# Tuning a minibinder against spermidine N(1)-acetyltransferase

The target is spermidine N(1)-acetyltransferase from Bacteroidota.

Target sequence: MKLLDNEILKLRALEPEDIDMFSLWENDSAYWKQGQTIAPYSRYALKQYIAAAQSDIYETKELKLVIVRICDNQAIGIVDIFNIDHYHSRLEFGILIDPKYKRKGYAIQTIEIVSRYVLDFLHIHQMYCRVSENNEASCLMLEKSGFVRTCVLKDWLRTESGFENVVMYQLIAHNYVD

Starting binder: EEDKIESAREEIKEILENSDEDDETLEEIRELFKELKELVPKSPNFGIFGEIFAELQQMVTKKYILNNK

In silico complex, binder last:
Amino acid sequence: MKLLDNEILKLRALEPEDIDMFSLWENDSAYWKQGQTIAPYSRYALKQYIAAAQSDIYETKELKLVIVRICDNQAIGIVDIFNIDHYHSRLEFGILIDPKYKRKGYAIQTIEIVSRYVLDFLHIHQMYCRVSENNEASCLMLEKSGFVRTCVLKDWLRTESGFENVVMYQLIAHNYVD
Amino acid sequence: EEDKIESAREEIKEILENSDEDDETLEEIRELFKELKELVPKSPNFGIFGEIFAELQQMVTKKYILNNK
């Protein structure tokens, strides 16, 4: 058993050499809405982030991993694991797949890999994420992955045309005991 | 219970010092984490032992995920 692999995908740590790809994905406007970022990051800020992510996830409460397709070693996206709370045994996550690689089942596979590591291997009690209600593809993907919609945050995101609702999805580990 | 928690802690540390990432090693760690999940809340000092559990989870992540490309 590999911790963050299946037969098709593997997840690995960010490396300094990923800076161009990381900058592109972190500054994508669609990712801004999901990550709630309202301004692009500078290249300097992203380099500092990569260095910190390699040193102490206990201190930063974050872990970013690159999604890699095994057959050609192609980086296809990023998993962001954050708001790690060991006392309450929960963490938040987000996934970005580069548009060139969407609709191939990679996001669902990535969620399965991450949930197996977090819930089944580390025995953390739950994972959750928050997505714009208007992001129908992500909502469907989460529901197909076993996440349950548990609340709606009204007018949570300001947009150019007004405000959008955000939906919370949870996957709680008690399903593994049952 | 506290004896079992300390035994699991020492066993995980020894595994991390001496073993490569293979299926048997990972399954041993997974089972030790499962034991810790069950034992720590029952300890009279669950806060301290909960922090030990979190520390071990971080050590495993650092060894096999962050430092092992």

All structures and binding effects here are computed predictions, and none has been measured.

## Trial 1: Glu24 and Leu66

Changing binder Glu24 to Ala and Leu66 to Glu leaves predicted binding about the same. Position 24, in helix 2, has no steady target contact either way. In helix 3, Leu66 rests against target Leu63, a hydrophobic contact that glutamate gives up. Gains elsewhere, including a hydrogen bond from binder Gln58 to the backbone of target Tyr58, may compensate. The starting design remains the running best.

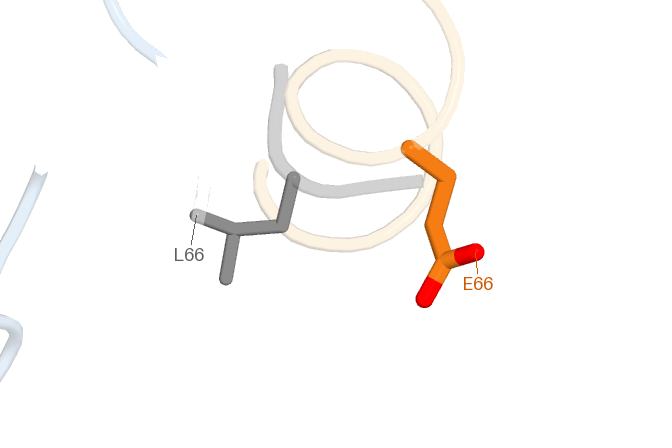
Leu66 to Glu, with the old binder laid onto the new pose, the old side chain gray and the new orange; target residues, blue in close-ups, are too distant to appear. Each close-up shows one of several predicted models, with close polar atoms joined by dashes; the text counts only contacts that most of the models share.

## Trial 2: Glu6 and Gln58

With Glu6 to Leu and Gln58 to Ser, the modelled interaction gets stronger. Position 6, in helix 1, stays off the interface. In helix 3, Gln58 lies against target Ile57 and Tyr58, while serine keeps the Tyr58 contact and hydrogen bonds to its backbone and to target Asp56. A short polar side chain plausibly fits this spot better, though neither change is tested alone. Both are carried forward.

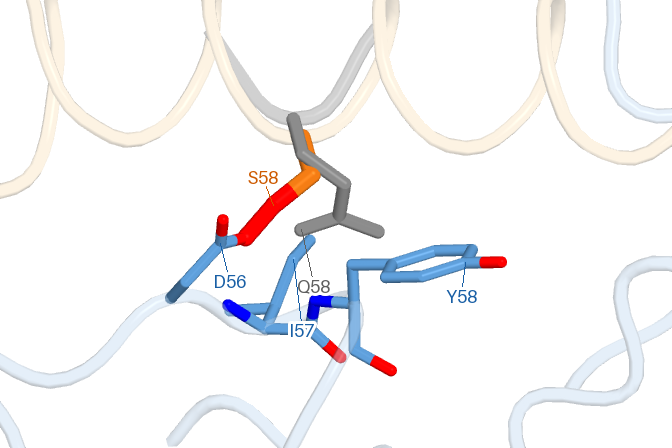
Gln58 to Ser beside target Asp56, Ile57 and Tyr58.

## Trial 3: Lys34 and Glu51

Lys34 to Leu and Glu51 to Ile give a poorer predicted binder than the running best. Leucine preserves the helix 2 contact with target His123. In helix 3, isoleucine cannot make glutamate's hydrogen bond to target Tyr58, and binder Phe46 also loses touch with target Tyr87. The cost cannot be assigned to either change, and neither is kept.

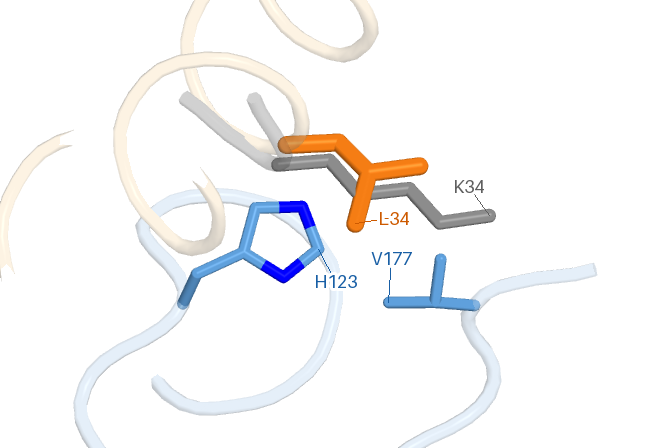
Lys34 to Leu with target His123 and Val177.

## Trial 4: Ile29 and Phe53

Pairing Ile29 to Leu with Phe53 to Ala is expected to hurt. Position 29, in helix 2, still meets target Phe121, and Phe53, in helix 3, has only a glancing contact with target Leu122 to lose. However, binder Asp23 and Gln57 lose their hydrogen bonds to the target backbone, despite new contacts elsewhere. The original side chains may help hold the helices in position, and both stay.

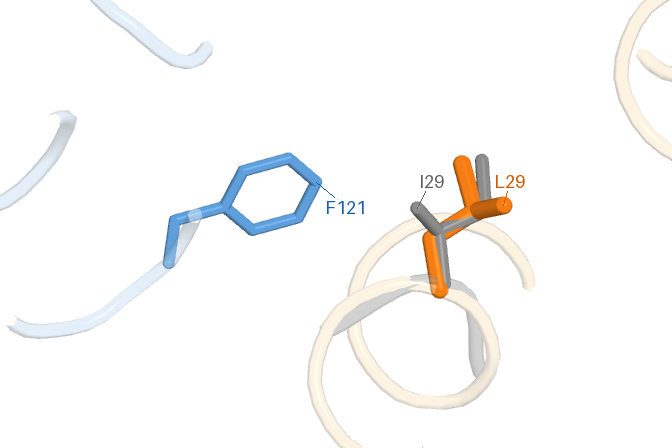
Ile29 to Leu next to target Phe121.

## Trial 5: Phe33, Phe46 and Phe53

The combination of Phe33 to Ala, Phe46 to Leu and Phe53 to Tyr is far inferior by the score and is dropped. In the running best, Phe33 in helix 2 covers target Phe121 and Leu122, Phe46 meets target Tyr87, and Phe53 grazes target Leu122. The variant cannot be placed reliably, so its contacts are unknown. Stripping the Phe33 ring from a hydrophobic patch is a plausible but unisolated cause.

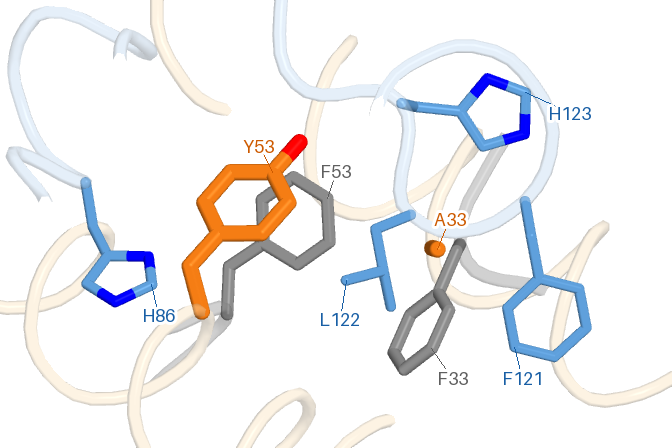
Phe33 to Ala and Phe53 to Tyr with target His86, Phe121, Leu122 and His123.

## Trial 6: Phe33 and Thr61

After Phe33 to Val and Thr61 to Leu, the modelled interaction gets much weaker, again without a dependable pose. Thr61, in helix 3, touches target Ile57 and hydrogen bonds to target Tyr117. Leucine is larger and has no hydroxyl, while valine lacks the reach of the Phe33 ring. Either could upset the fit, and both are discarded.

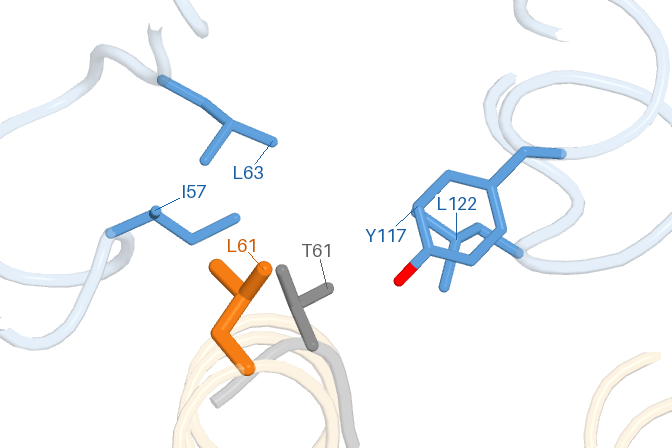
Thr61 to Leu, laid onto the earlier design's pose, among target Ile57, Leu63, Tyr117 and Leu122.

## Trial 7: Glu21, Arg30 and Glu51

Glu21 to Leu, Arg30 to Lys and Glu51 to Lys come out about level by the score, so the running best stands. In helix 2, Lys30 keeps the salt bridge to target Asp120 and the contact with target Phe121, but loses the hydrogen bonds involving backbone atoms. Positive charge may do much of the work here. Loop position 21 gives up only faint contacts, and Lys51 brushes target Tyr58 without hydrogen bonding.

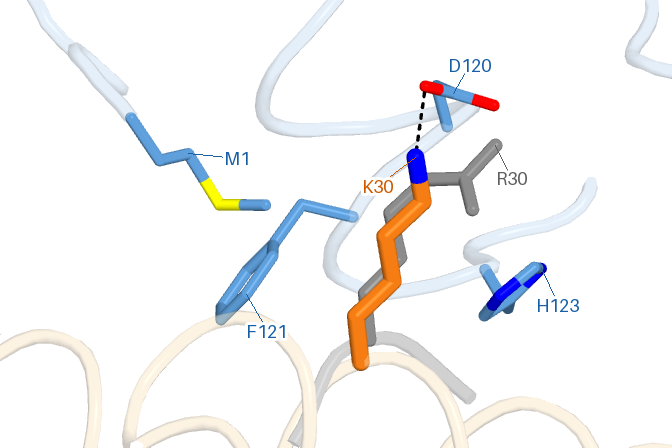
Arg30 to Lys with target Met1, Asp120, Phe121 and His123.

## Trial 8: Glu51 and Ser58

Changing Glu51 to Phe and Ser58 to Tyr makes a poorer predicted binder, which is set aside. Phe51 trades a hydrogen bond to target Tyr58 for contact with target His86. The binder's new tyrosine leans on target Ile57 but loses serine's bonds to target Asp56 and the Tyr58 backbone. Its hydroxyl probably sits too far out to replace serine's.

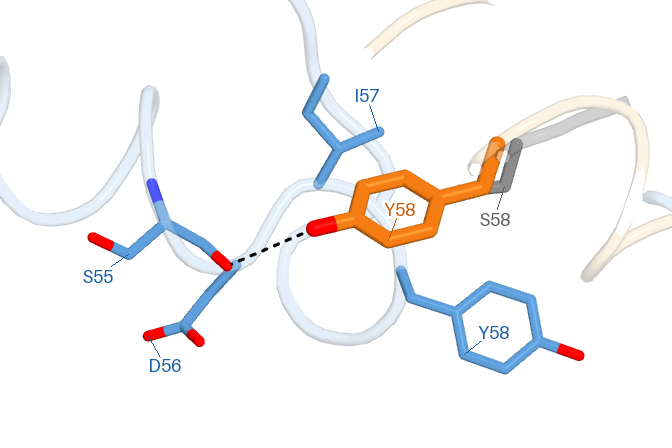
Binder Ser58 to Tyr beside target Ser55, Asp56, Ile57 and Tyr58.

## Trial 9: Gly50 and Gln57

Two helix 3 changes, Gly50 to Ile and Gln57 to Thr, are together expected to hurt and are not adopted. Isoleucine reaches target His86 and Tyr87, where glycine has no steady contact. Threonine touches target His86 and Leu122 but loses glutamine's hydrogen bond to the Leu122 backbone, probably because it is shorter. Binder Ser58 also loses its hydrogen bonds, and these polar losses may outweigh the added packing.

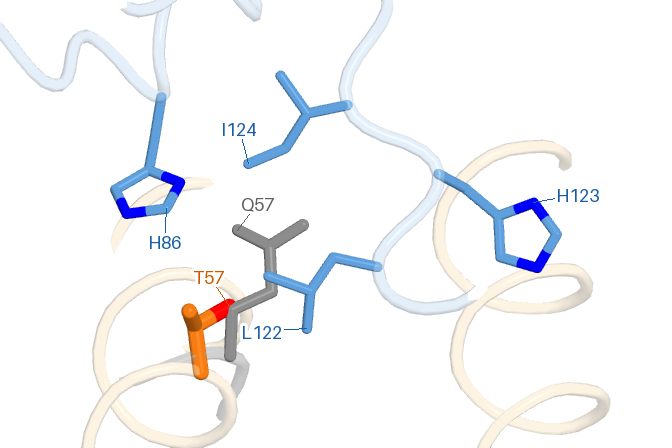
Gln57 to Thr with target His86, Leu122, His123 and Ile124.

## Trial 10: Glu27, Glu51 and Thr61

Glu27 to Asp, Glu51 to Thr and Thr61 to Ile yield a far poorer predicted binder, with no reliable placement, and are dropped. In the running best, Glu27 in helix 2 only grazes target Met1, while Glu51 bonds to target Tyr58. Isoleucine keeps threonine's branching but replaces the hydroxyl that bonds to target Tyr117. Together with trial 6, this casts suspicion on larger nonpolar residues at 61 without isolating them.

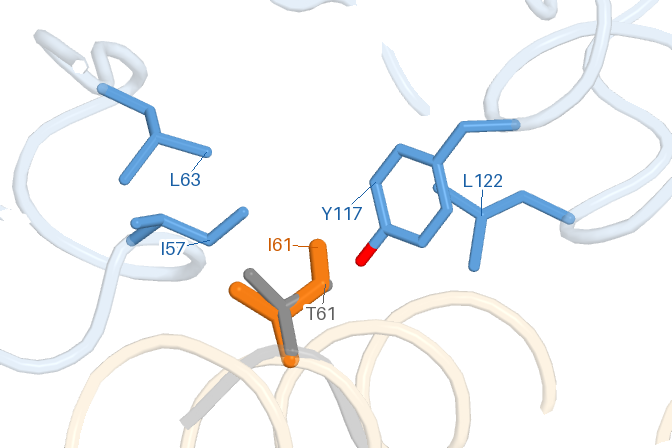
Thr61 to Ile among target Ile57, Leu63, Tyr117 and Leu122.

## Trial 11: Arg30 and Ile65

With Arg30 to His and Ile65 to Leu, the modelled interaction gets weaker. Histidine hydrogen bonds to target His123 and the Asp120 backbone, but it is mostly neutral and forms no salt bridge. Late in helix 3, binder Leu65 leaves target Leu3, keeps Leu4, and reaches target Arg12, Leu63 and Leu65. Lost charge at 30 would fit the tolerance of lysine in trial 7, though the repacking could also matter. Neither change is kept.

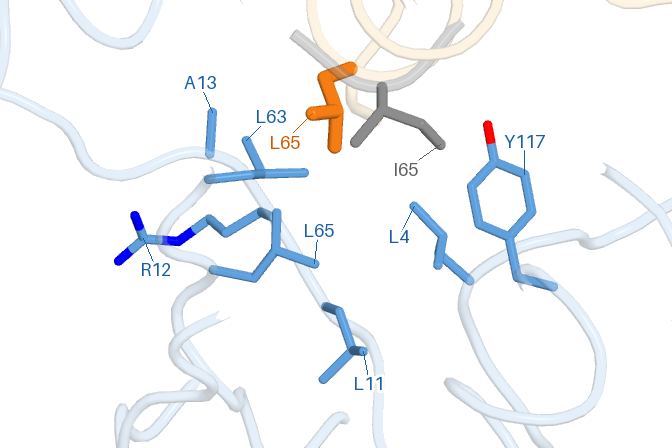
Binder Ile65 to Leu with target Leu4, Arg12, Leu63, Leu65 and their neighbours.

## Trial 12: Glu51 and Gln57

A design carrying Glu51 to Arg and Gln57 to Met is inferior by the score and goes no further. Arginine finds no steady partner. Methionine spreads over target Ile84, His86 and Leu122, but cannot donate a hydrogen bond to the backbone. Binder Ser58 also loses its bond to the backbone of target Tyr58. As in trial 9, extra packing seems an inadequate substitute for these bonds.

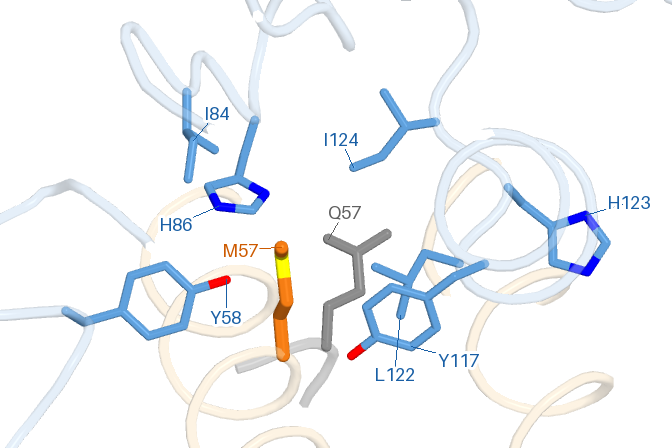
Gln57 to Met with target Ile84, His86, Leu122 and nearby residues.

## Trial 13: Asp23, Phe33 and Gln57

Asp23 to Glu, Phe33 to Tyr and Gln57 to Arg are expected to hurt badly and are rejected. The new contacts alone do not explain this: Tyr33 adds target His123, and Arg57 hydrogen bonds to target His86 and the backbones of Leu122 and His123. Meanwhile, Glu23 in helix 2 loses the bond to the backbone of target Met1, and binder Ser58 loses its hydrogen bonds. The larger side chains may shift how the binder sits.

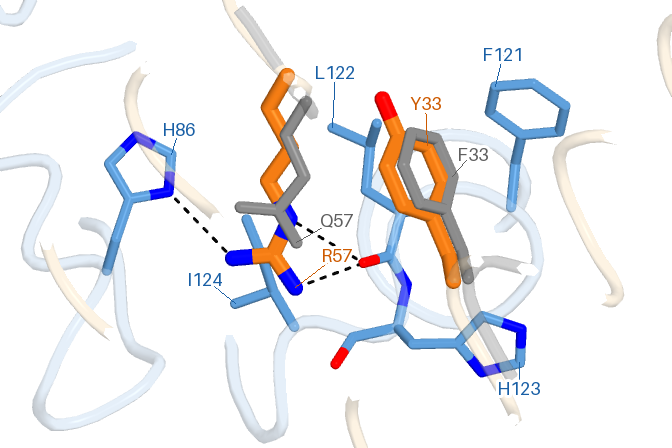
Gln57 to Arg and Phe33 to Tyr with target His86 and Phe121 through Ile124.

## Trial 14: Asp23 and Lys37

Combining Asp23 to Glu with Lys37 to Leu weakens the modelled interaction. Glu23 again touches target Met1 without bonding to its backbone. Leu37, further along helix 2, still meets target His123, but binder Lys34 no longer does. Binder Arg30 loses its bond to the backbone of target Asp120, and binder Val60 leaves target Phe121. Either change could be unsettling this patch, and the running best is unchanged.

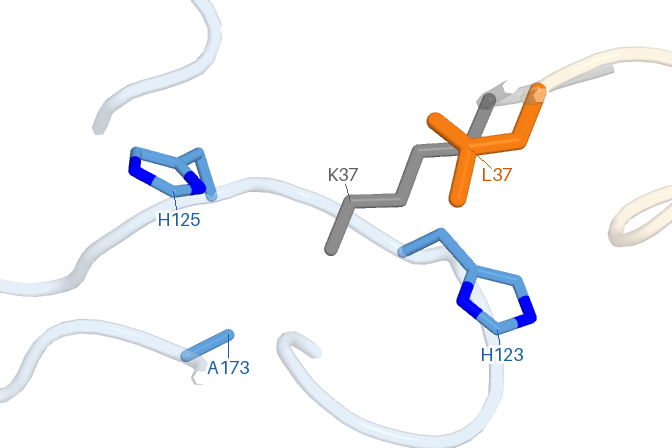
Lys37 to Leu near target His123, His125 and Ala173.

## Trial 15: Glu21 and Glu51

Glu21 to Asp and Glu51 to Lys give a better predicted binder, and both enter the running best. The contacts do not explain the gain. Asp21 loses faint contacts with target Lys2 and Leu3, Lys51 only skims target Tyr58, and binder Leu26 leaves target Phe121. The Glu51 hydrogen bond is evidently dispensable, so its loss is a doubtful explanation for earlier setbacks. Lys51 also appears in the level result of trial 7 and cannot take sole credit.

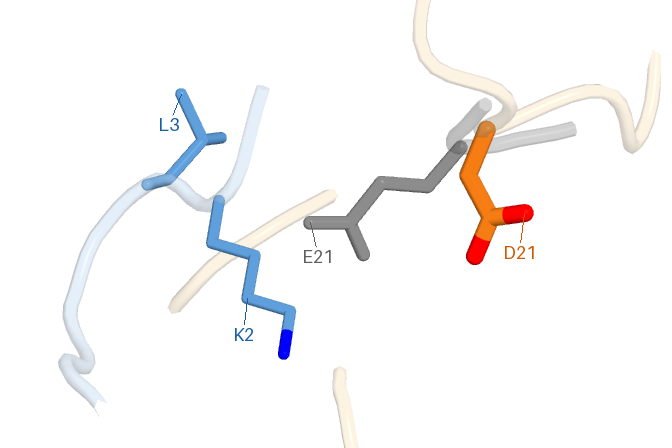
Glu21 to Asp near target Lys2 and Leu3.

## Trial 16: Ala54 and Leu66

With Ala54 to Thr and Leu66 to Val, both in helix 3, the design is inferior by the score and is not retained. Threonine meets the same target residues as alanine, Tyr58 and His86, adding bulk without new partners. Valine swaps leucine's steady contact with target Leu63 for marginal ones with target Ala13, Ile57 and Leu63. Crowding at 54 or looser packing at 66 could contribute, although trial 1 tolerates losing that leucine.

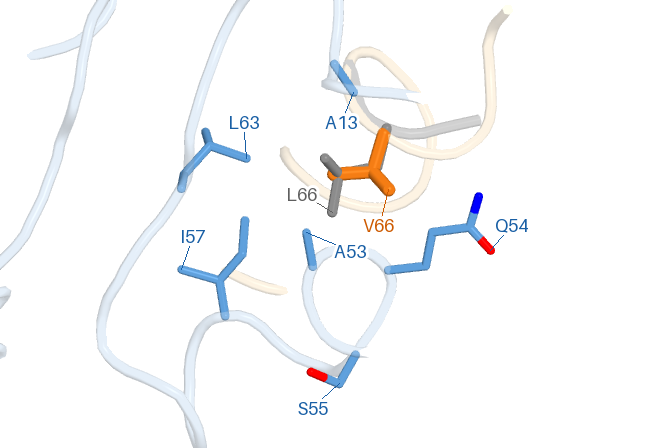
Leu66 to Val with target Ala13, Ile57, Leu63 and surrounding residues.

## Trial 17: Lys37, Ser58 and Asn67

Lys37 to Arg, Ser58 to Glu and Asn67 to Phe make the modelled interaction much weaker, and none is kept. Arg37 still meets target His123, and Phe67, at the end of helix 3, reaches target Ser55. Glu58 bonds to target His86 instead of Asp56 and the Tyr58 backbone, while binder Arg30 loses its salt bridge. A longer, negative side chain near target Asp56 is a plausible culprit.

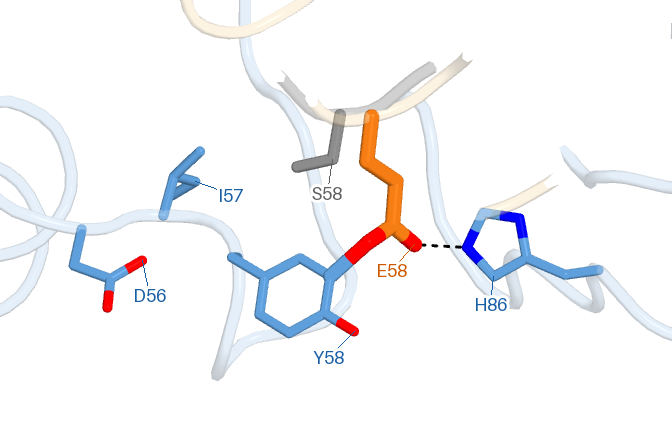
Ser58 to Glu with target Asp56, Ile57, Tyr58 and His86.

## Trial 18: Gly50, Ala54 and Asn67

Together, Gly50 to Ile, Ala54 to Gly and Asn67 to Glu are superior by the score and are carried forward. Ile50 gains hydrophobic contact with target Tyr87, and binder Leu66 picks up target Ile57. Gly54 only brushes target Tyr58 and His86, while Glu67 loses a faint contact with target Gln54. Glycine may make room for the isoleucine one helical turn away. Ile50 also appears in the poorer design of trial 9, so the accompanying changes seem to matter.

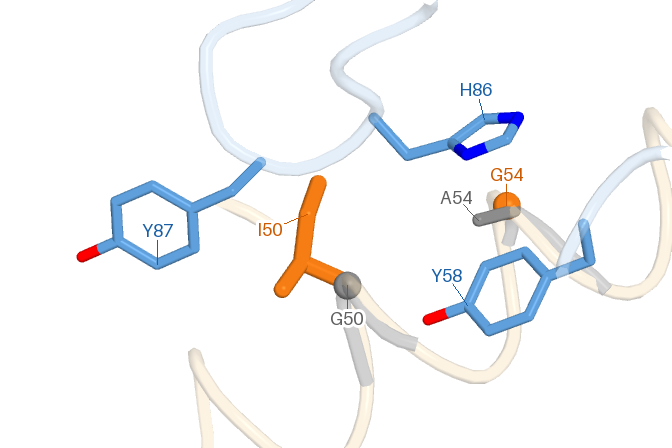
Ala54 to Gly and Gly50 to Ile with target Tyr58, His86 and Tyr87.

## What this target wants from a binder

The overall best is the trial 18 design, a far better predicted binder than the start, with a confidently modelled interface. Its new residues are Leu6, Asp21, Ile50, Lys51, Gly54, Ser58 and Glu67.

Final binder: EEDKILSAREEIKEILENSDDDDETLEEIRELFKELKELVPKSPNFGIFIKIFGELQSMVTKKYILENK

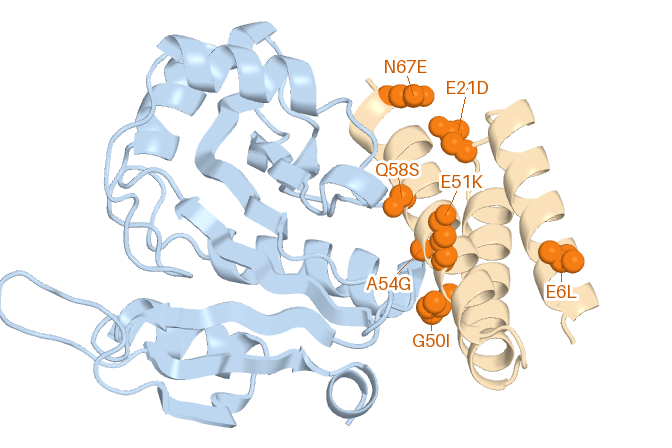
The final complex, with the target pale blue, the binder pale orange and side chains that differ from the start as orange spheres.

The predictions favor a hydrophobic face across helices 2 and 3. Binder Ile29, Phe33 and Val60 gather around target Phe121, and binder Phe46 and Ile50 meet target Tyr87. Binder Leu26, Tyr64 and Ile65 cover target Leu3, while binder Leu66 rests on target Ile57 and Leu63.

They also favor polar groups of the right length. Binder Gln57 and Ser58 bond to the backbones of target Leu122 and Tyr58, respectively, and the small hydroxyl side chain of Thr61 bonds to target Tyr117. A positive residue at 30 pairs with target Asp120, and Lys34 and Lys37 lie against target His123.

The predictions disfavor designs that replace Phe33 or Gln57, enlarge Ser58, put larger nonpolar residues at 61 or remove the charge at 30, although each lesson comes from combined changes. In these models, extra contacts generally do not pay when they displace hydrogen bonds to the target's backbone.